User: The target is a bacterial protein containing a polymerase nucleotidyl transferase domain, and the binder is a nanobody.

Target: MKLSREEEIWLRAYCDELKKQLPGQIDRLSVFGSKARGKTHLESDLDILVIINSENASQKREARRIGYFLAADGKVIPSIIAYSRQEWDRRKSSGSSFRRAVERDEVRIL

Starting nanobody: EVQLVESGGGVVQPGGSLRLSCAASGSIDSDNLMAWYRQAPGKQRELVALIFDDDKSESADSVKGRFTISRVNAKDTVYLQMNSLRPEDTALYYCYMGDIDEEDGEKYWGQGTLVTVSS

Predicted structure:
Amino acid sequence: MKLSREEEIWLRAYCDELKKQLPGQIDRLSVFGSKARGKTHLESDLDILVIINSENASQKREARRIGYFLAADGKVIPSIIAYSRQEWDRRKSSGSSFRRAVERDEVRIL
Amino acid sequence: EVQLVESGGGVVQPGGSLRLSCAASGSIDSDNLMAWYRQAPGKQRELVALIFDDDKSESADSVKGRFTISRVNAKDTVYLQMNSLRPEDTALYYCYMGDIDEEDGEKYWGQGTLVTVSS
């Protein structure tokens, strides 16, 4: 995994803010995609997976909202995908190629 | 593949209003997030406003109370209503779409529409 200084700062802040605003509700936070594989371009997005241990759609929205607005100044441009635990588990059962690709390369932060 | 085309930019005096439009075409997933970003000369591209797939929305603190994002599902169109414009709002405004179904290539940017606020 290869992140810029700004991306490391954002990721730490995002992790801290998720714990503060959604305590006990975050099942997983991971970096995936090109940055997790150590391939970077200056304009590459930072790909983030968040798994919520609740089936409440508002908590998925809140997790994404927190991340996007922490990066509002544009030093980082994140791309945040959020699933409930059930939605994520369903992708294992269905043999999702997306889930397999993420599991192969992801770097767990939480 | 999705394409995003912004329109509605122009020159306006301080205190004026503009409404930007972003038309999305192609294979659009209903579970998308859409946003407006902007980039002033010499500055980084910054988030202006987001709208989620359940139509809940939020504007960044820098424009809160002045700019509102909205979506018309039947038209695949996102708007940015810009009121009480200030010279610091001068920027190239970009539409963004984040698709949640696939890794890489599921994030789309428009070409931008220029807003100039000057007297």

What is the site like?

Reply: A target helix presents R61, R64 and R65, followed by the aromatic Y68 and F69. A loop from A72 to I77 leads into a strand carrying S79 and I81, with the acidic D45 and D47 nearby.

The binder's CDR2 faces the helix: F52 lies against the arginines, D54 pairs with R61, and E58 with R65. Its framework covers the loop, and K107 in CDR3 pairs with target D47. Numbering is sequential along each chain. All structures here are computer models, and every binding outcome is a prediction drawn from them.

User: Call the best design so far the parent. What does the binder mutation Y96D do?

Reply: It is predicted to be severely damaging. Y96, in CDR3, only grazes target Y68, P78 and S79, yet with aspartate there the binder shifts. Its L47 leaves target Y68 and its K107 loses D45 and D47, despite new contacts with I81 and Y83. The ring may help seat the binder in a way that a small, charged group cannot.

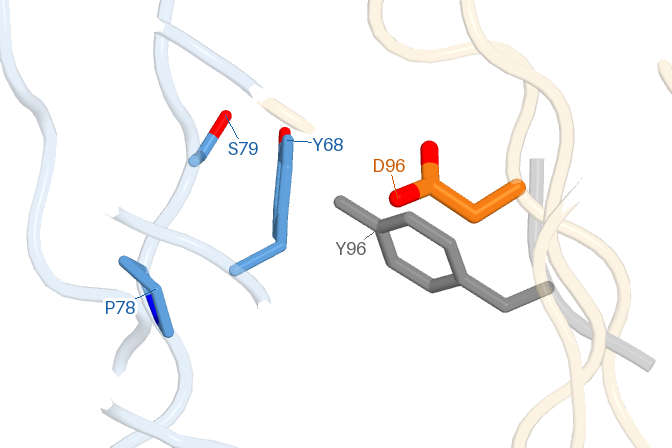
Y96D is shown near Y68, P78 and S79, with the old side chain gray, the new one orange and target residues blue. Only one of the repeated predictions is pictured each time, with dashes for its possible hydrogen bonds; only those that persist from model to model count as bonds in the text.

User: What about E58T, Y96H, I100L and D104Y together?

Reply: The predicted effect is strongly negative, and the mutant has no reliable placement on the target. Threonine cannot reproduce E58's salt bridge to target R65, a plausible cause, though the three CDR3 mutations could also contribute.

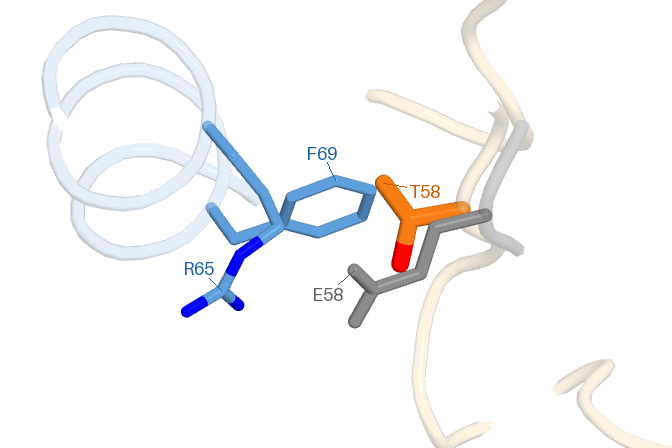
E58T is overlaid on the parent's pose beside target R65 and F69.

User: And G105A alone?

Reply: It is predicted to be tolerated. The CDR3 glycine has no lasting contact, whereas alanine's methyl meets target I81 and F98, and binder I100 reaches Y83. These contacts bring no clear gain, so the parent stays.

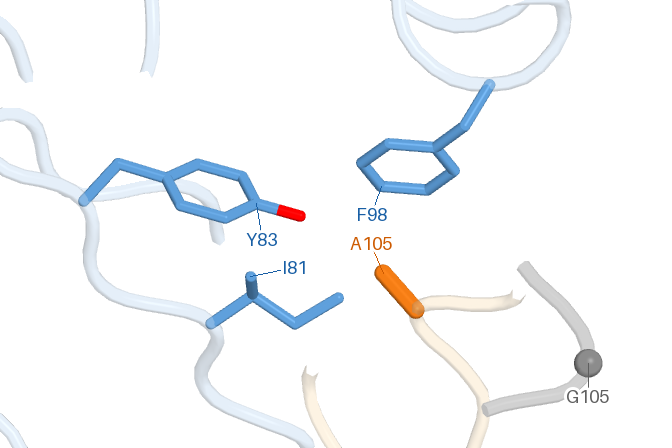
G105A is shown by target I81, Y83 and F98, with the parent overlaid on the new pose.

User: How does a mutant with L50Q, F52L, E58K and E103Y fare?

Reply: It is predicted to diminish binding sharply. Its position is uncertain, so only the parent offers clues. There, L50 rests on target Y68 and F69, F52 covers the arginines, and E103 just brushes F98. The mutations make a hydrophobic contact polar, remove a ring and put a positive charge opposite R65, any of which could hurt.

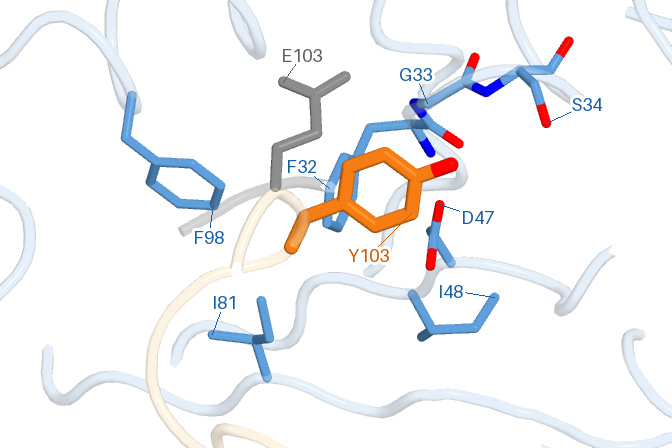
E103Y is overlaid on the parent's pose near target F32, D47, I81 and F98.

User: What happens with L50Y, D54E, E58L and I100V?

Reply: This set is predicted to be highly damaging, and no dependable complex emerges. Leucine at 58 cannot pair with target R65, tyrosine at 50 may crowd Y68 and F69, and glutamate at 54 lengthens R61's partner. Their separate effects are unknown.

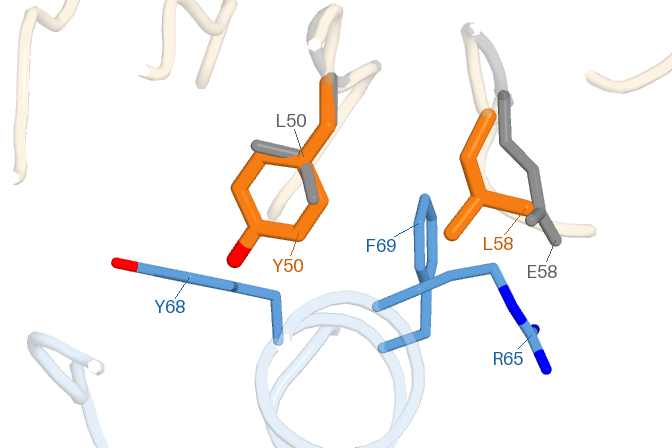
E58L and L50Y are overlaid on the parent's pose by target R65, Y68 and F69.

User: What about D99T with D104A?

Reply: The pair is predicted to boost binding, and this mutant becomes the parent. Neither CDR3 position holds a contact before or after, but binder I100 now settles against target I81. Shedding two negative charges may help this acidic loop arrange itself, although the contacts do not establish that.

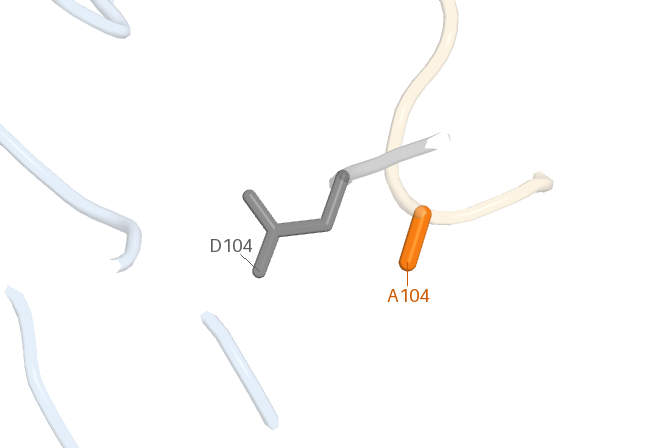
D104A is shown with the previous parent overlaid on the new pose, and no target residue is close enough to draw.

User: And D54E, E58Y, Y96S and K107R?

Reply: Their predicted effect is heavily negative, with no trustworthy binding position. In this parent, Y96 touches and hydrogen-bonds to target Y68, which serine is probably too short to do. E58Y removes the charge facing R65, while the other mutations reshape the partners of R61 and D47. No single cause can be isolated.

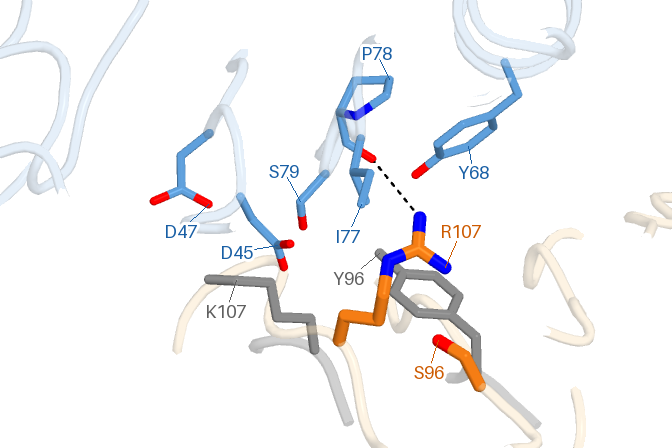
K107R and Y96S are shown near target D45, D47, Y68 and S79.

User: How about F52I, S59L, G98I and E102K?

Reply: They are predicted to be very damaging, and the model cannot place the mutant with confidence. Isoleucine lacks the flat face that F52 offers the target arginines. It may also crowd position 98, where glycine's backbone bonds to R64. S59 lies loosely by target F69, and E102 by R91, which could repel a lysine.

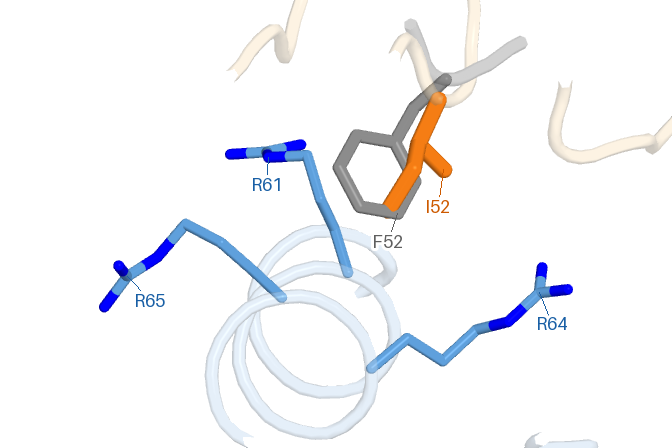
F52I is overlaid on the parent's pose against target R61, R64 and R65.

User: What do Y96V and I100V do?

Reply: They are predicted to diminish binding. Valine at 96 loses tyrosine's hold on target Y68, and position 100 trades contact with I81 for a backbone hydrogen bond to Y83. Binder R45 leaves target I77, and K107 exchanges D45 and D47 for the P78 backbone. The resemblance to Y96D suggests that the tyrosine helps position K107.

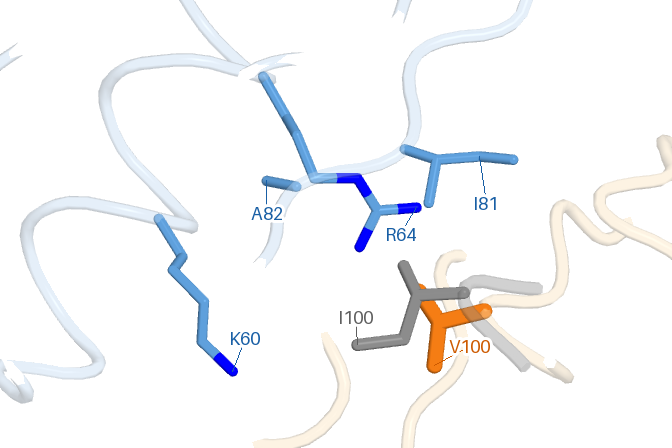
I100V is shown near target K60, R64, I81 and A82.

User: And D54Q with D101Y?

Reply: The predicted effect is strongly negative. Neutral glutamine gives up D54's salt bridge to target R61, while position 101 moves from skimming Y83 and R91 to skimming I81. Binder L33 and I100 also lose R64 and I81, respectively. The missing charge pair is a likely contributor, but the tyrosine may matter too.

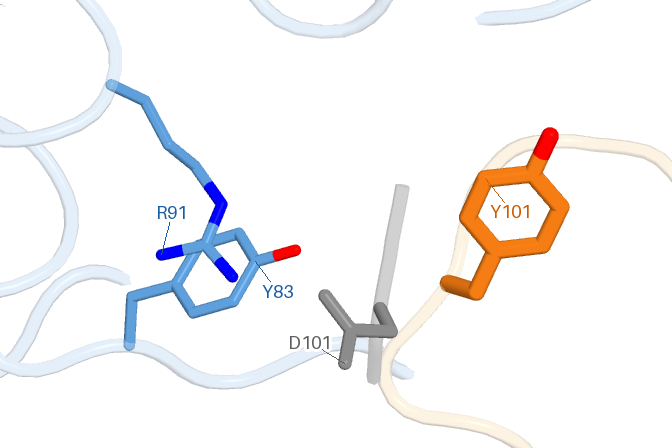
D101Y is shown beside target Y83 and R91.

User: What about D101Q?

Reply: It is predicted to be tolerated, and the parent is kept. The aspartate's faint contacts with target Y83 and R91 disappear, as does binder Q44's contact with K75. This parent apparently does not need a charge at 101.

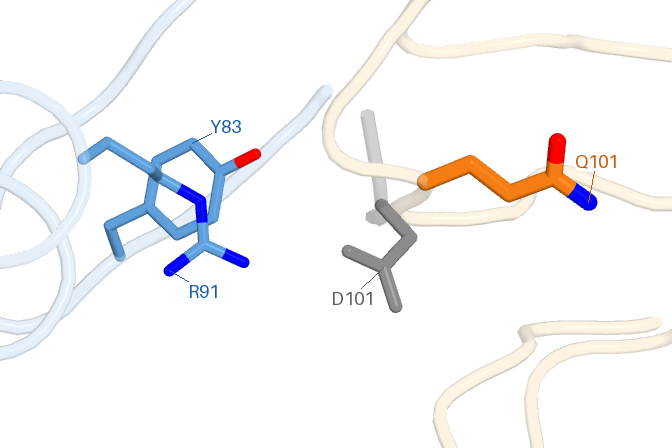
D101Q is shown near target Y83 and R91.

User: What does E58P do?

Reply: It is predicted to diminish binding greatly. Proline still touches target R65 and F69 but cannot form the salt bridge. Binder D54 picks up R65 and K56 pairs with target E62, yet K56 also nears the like-charged R65, and binder L33, Q44 and L47 each lose contact with a neighbor. Both the lost charge and proline's backbone constraint could be responsible.

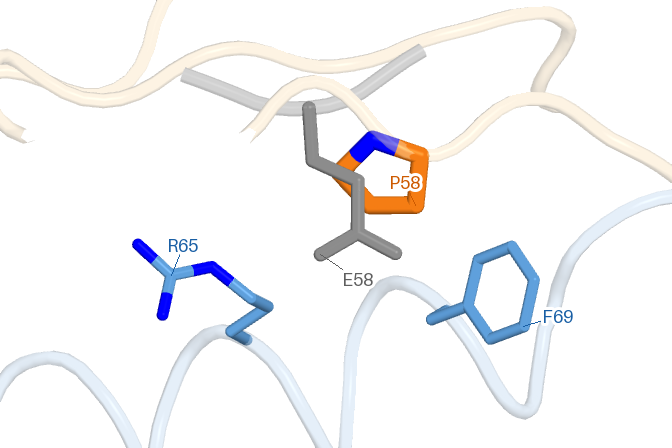
E58P is shown against target R65 and F69.

User: How do K56D and K107V fare?

Reply: The pair is predicted to be tolerated, without displacing the parent. Aspartate at 56 replaces a lysine close to the positive target R61 and forms a salt bridge with R65. Valine at 107 keeps S79 but loses D45 and D47. A gain may offset a loss, or both may be small.

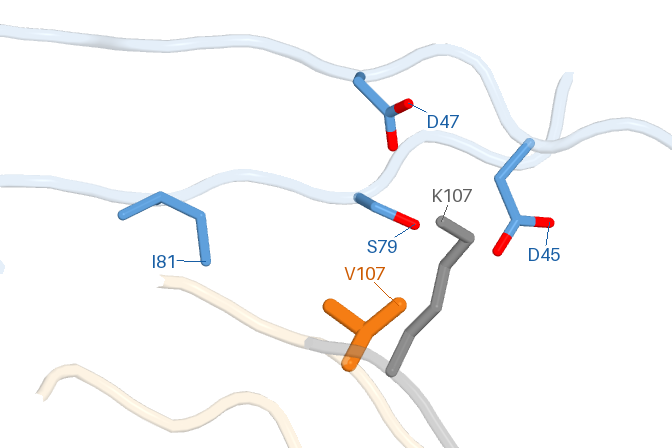
K107V is shown among target D45, D47, S79 and I81.

User: And K56G with I100V?

Reply: That combination is predicted to be damaging. Glycine removes the like charge near target R61, but also the contact with it, and may loosen CDR2. Valine keeps I81 and adds Y83, so the contacts do not fully explain the decline.

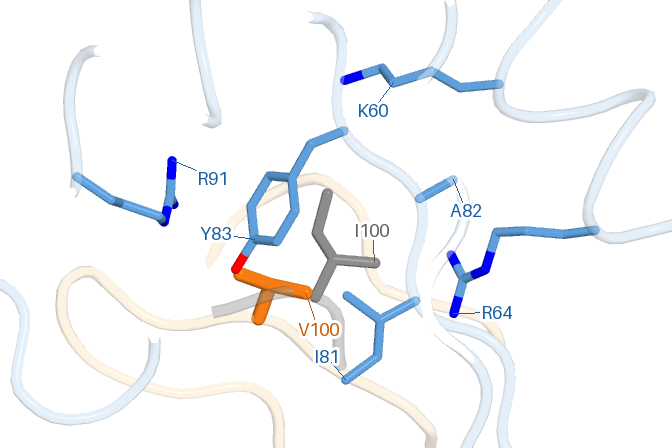
I100V is shown near target R64, I81, Y83 and R91.

User: What about N32Q, G98V, E102D and G105A?

Reply: Together they are predicted to be advantageous, and all four pass into the new parent. A105 nestles against target I81 and F98. V98 trades glycine's backbone bond to R64 for light contact with Y68 and the S79 to I81 strand. D102 stays loosely near R91 and S96 and also brushes S94, while position 32 in CDR1 remains unengaged. Binder K107 and W109 gain polar bonds to target D45. G105A alone is neutral in the earlier background, so the credit belongs to the set.

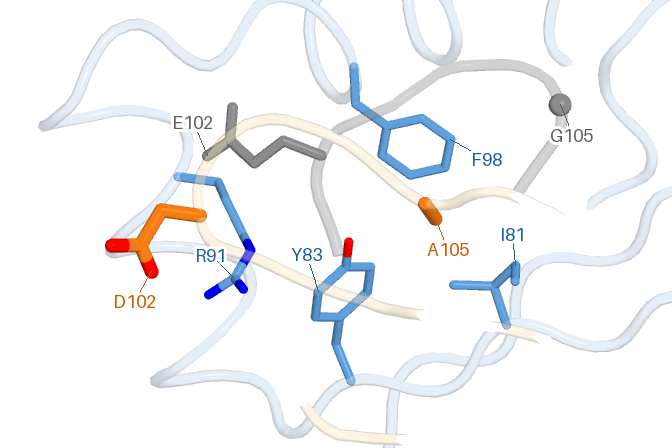
E102D and G105A are shown by target I81, Y83, R91 and F98, with the previous parent overlaid on the new pose.

User: What does K56Y do?

Reply: Its predicted effect is neutral, so the parent stands. Tyrosine keeps lysine's contact with target R61 and extends to R65. Binder K107 gains S79 while W109 loses its bond to D45, perhaps an even exchange.

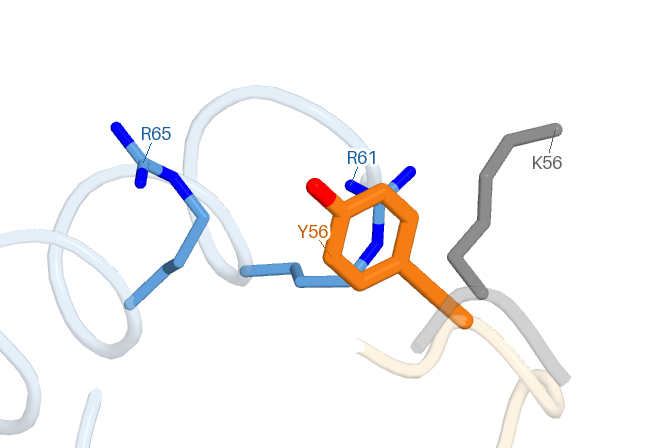
K56Y is shown against target R61 and R65.

User: And K56V, E58Y, D101Y and K107R?

Reply: They are predicted to be severely damaging, leaving the binding position unresolved. The mutations alter residues that engage target R61, R65, R91 and the D45 and D47 pair. Losing E58's charge is a reasonable suspect, since every mutant replacing it does much worse, but the others may share the blame.

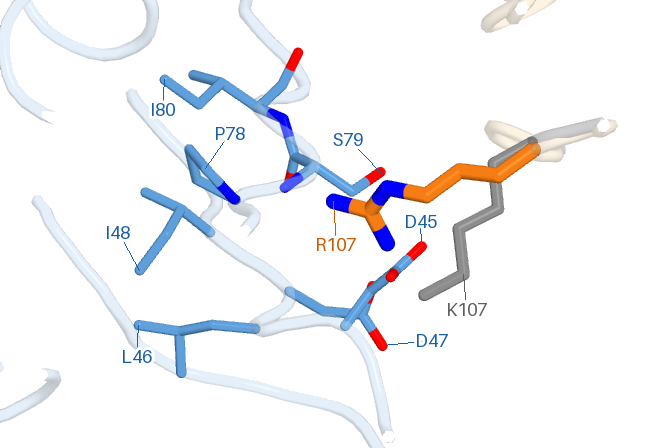
K107R is overlaid on the parent's pose near target D45, D47 and S79.

User: What happens with I100A?

Reply: The predicted effect is positive, and the mutation is kept. Alanine retains target I81 and releases Y83. Binder D53 and D102 gain salt bridges to R64 and R91, and Y96 switches its hydrogen bond from Y68 to the P78 backbone. Binder D31 loses target K60, and Q44 its bond to the K75 backbone. A methyl may let CDR3 settle better, although smaller is not automatically better: the valine mutants, all carrying other mutations, fall behind their parents.

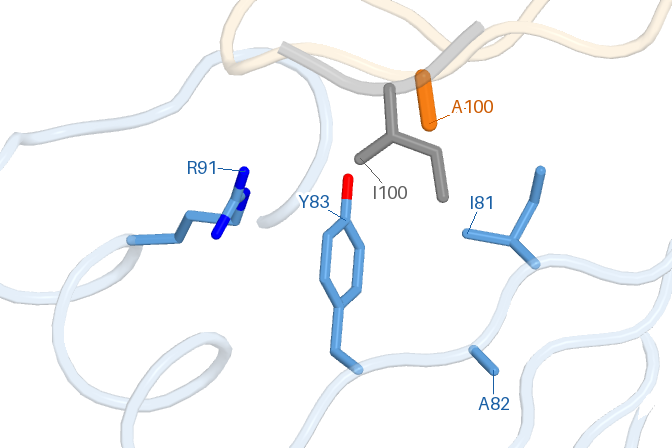
I100A is shown beside target I81, A82, Y83 and R91.

User: Which design is best overall?

Reply: The I100A mutant, which also carries N32Q, G98V, D99T, E102D, D104A and G105A. It is predicted to bind far better than the start, with a confidently modelled interface.

Final nanobody: EVQLVESGGGVVQPGGSLRLSCAASGSIDSDQLMAWYRQAPGKQRELVALIFDDDKSESADSVKGRFTISRVNAKDTVYLQMNSLRPEDTALYYCYMVTADDEAAEKYWGQGTLVTVSS

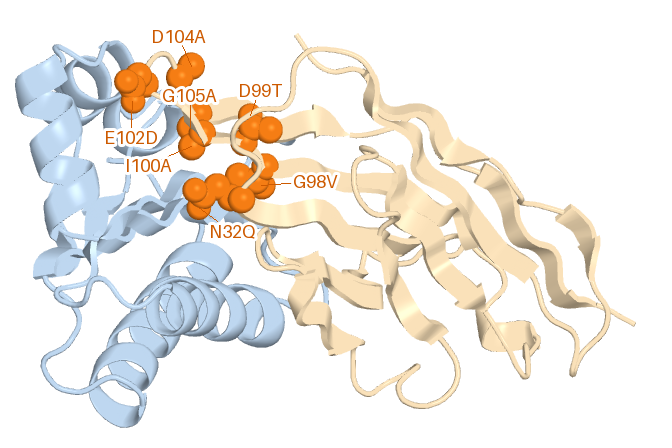
The final complex shows the target in pale blue, the binder in pale orange and side chains differing from the start as orange spheres.

User: What does this target want from a binder?

Reply: The predictions favor acidic residues facing the target's arginines: binder D54 at R61, E58 at R65, D53 at R64 and D102 at R91. They also favor keeping hydrophobic L33, L47 and L50 against target Y68 and F69, aromatic F52 across the arginine helix, and Y37 and W109 at I77, though none of these is changed alone.

In CDR3, they favor tyrosine at 96 and small alanines at 100 and 105 beside target I81, with the backbone of binder 102 and 103 bonding along target S96 to F98. Binder Q32 adds hydrogen bonds to R64 and the A82 backbone. K107 complements D47, though valine is tolerated there alongside K56D. Positions 56 and 101 accept some variety.

The predictions argue against replacing E58 or Y96 and, less directly, against neutralizing D54 or trading F52's ring for an aliphatic side chain.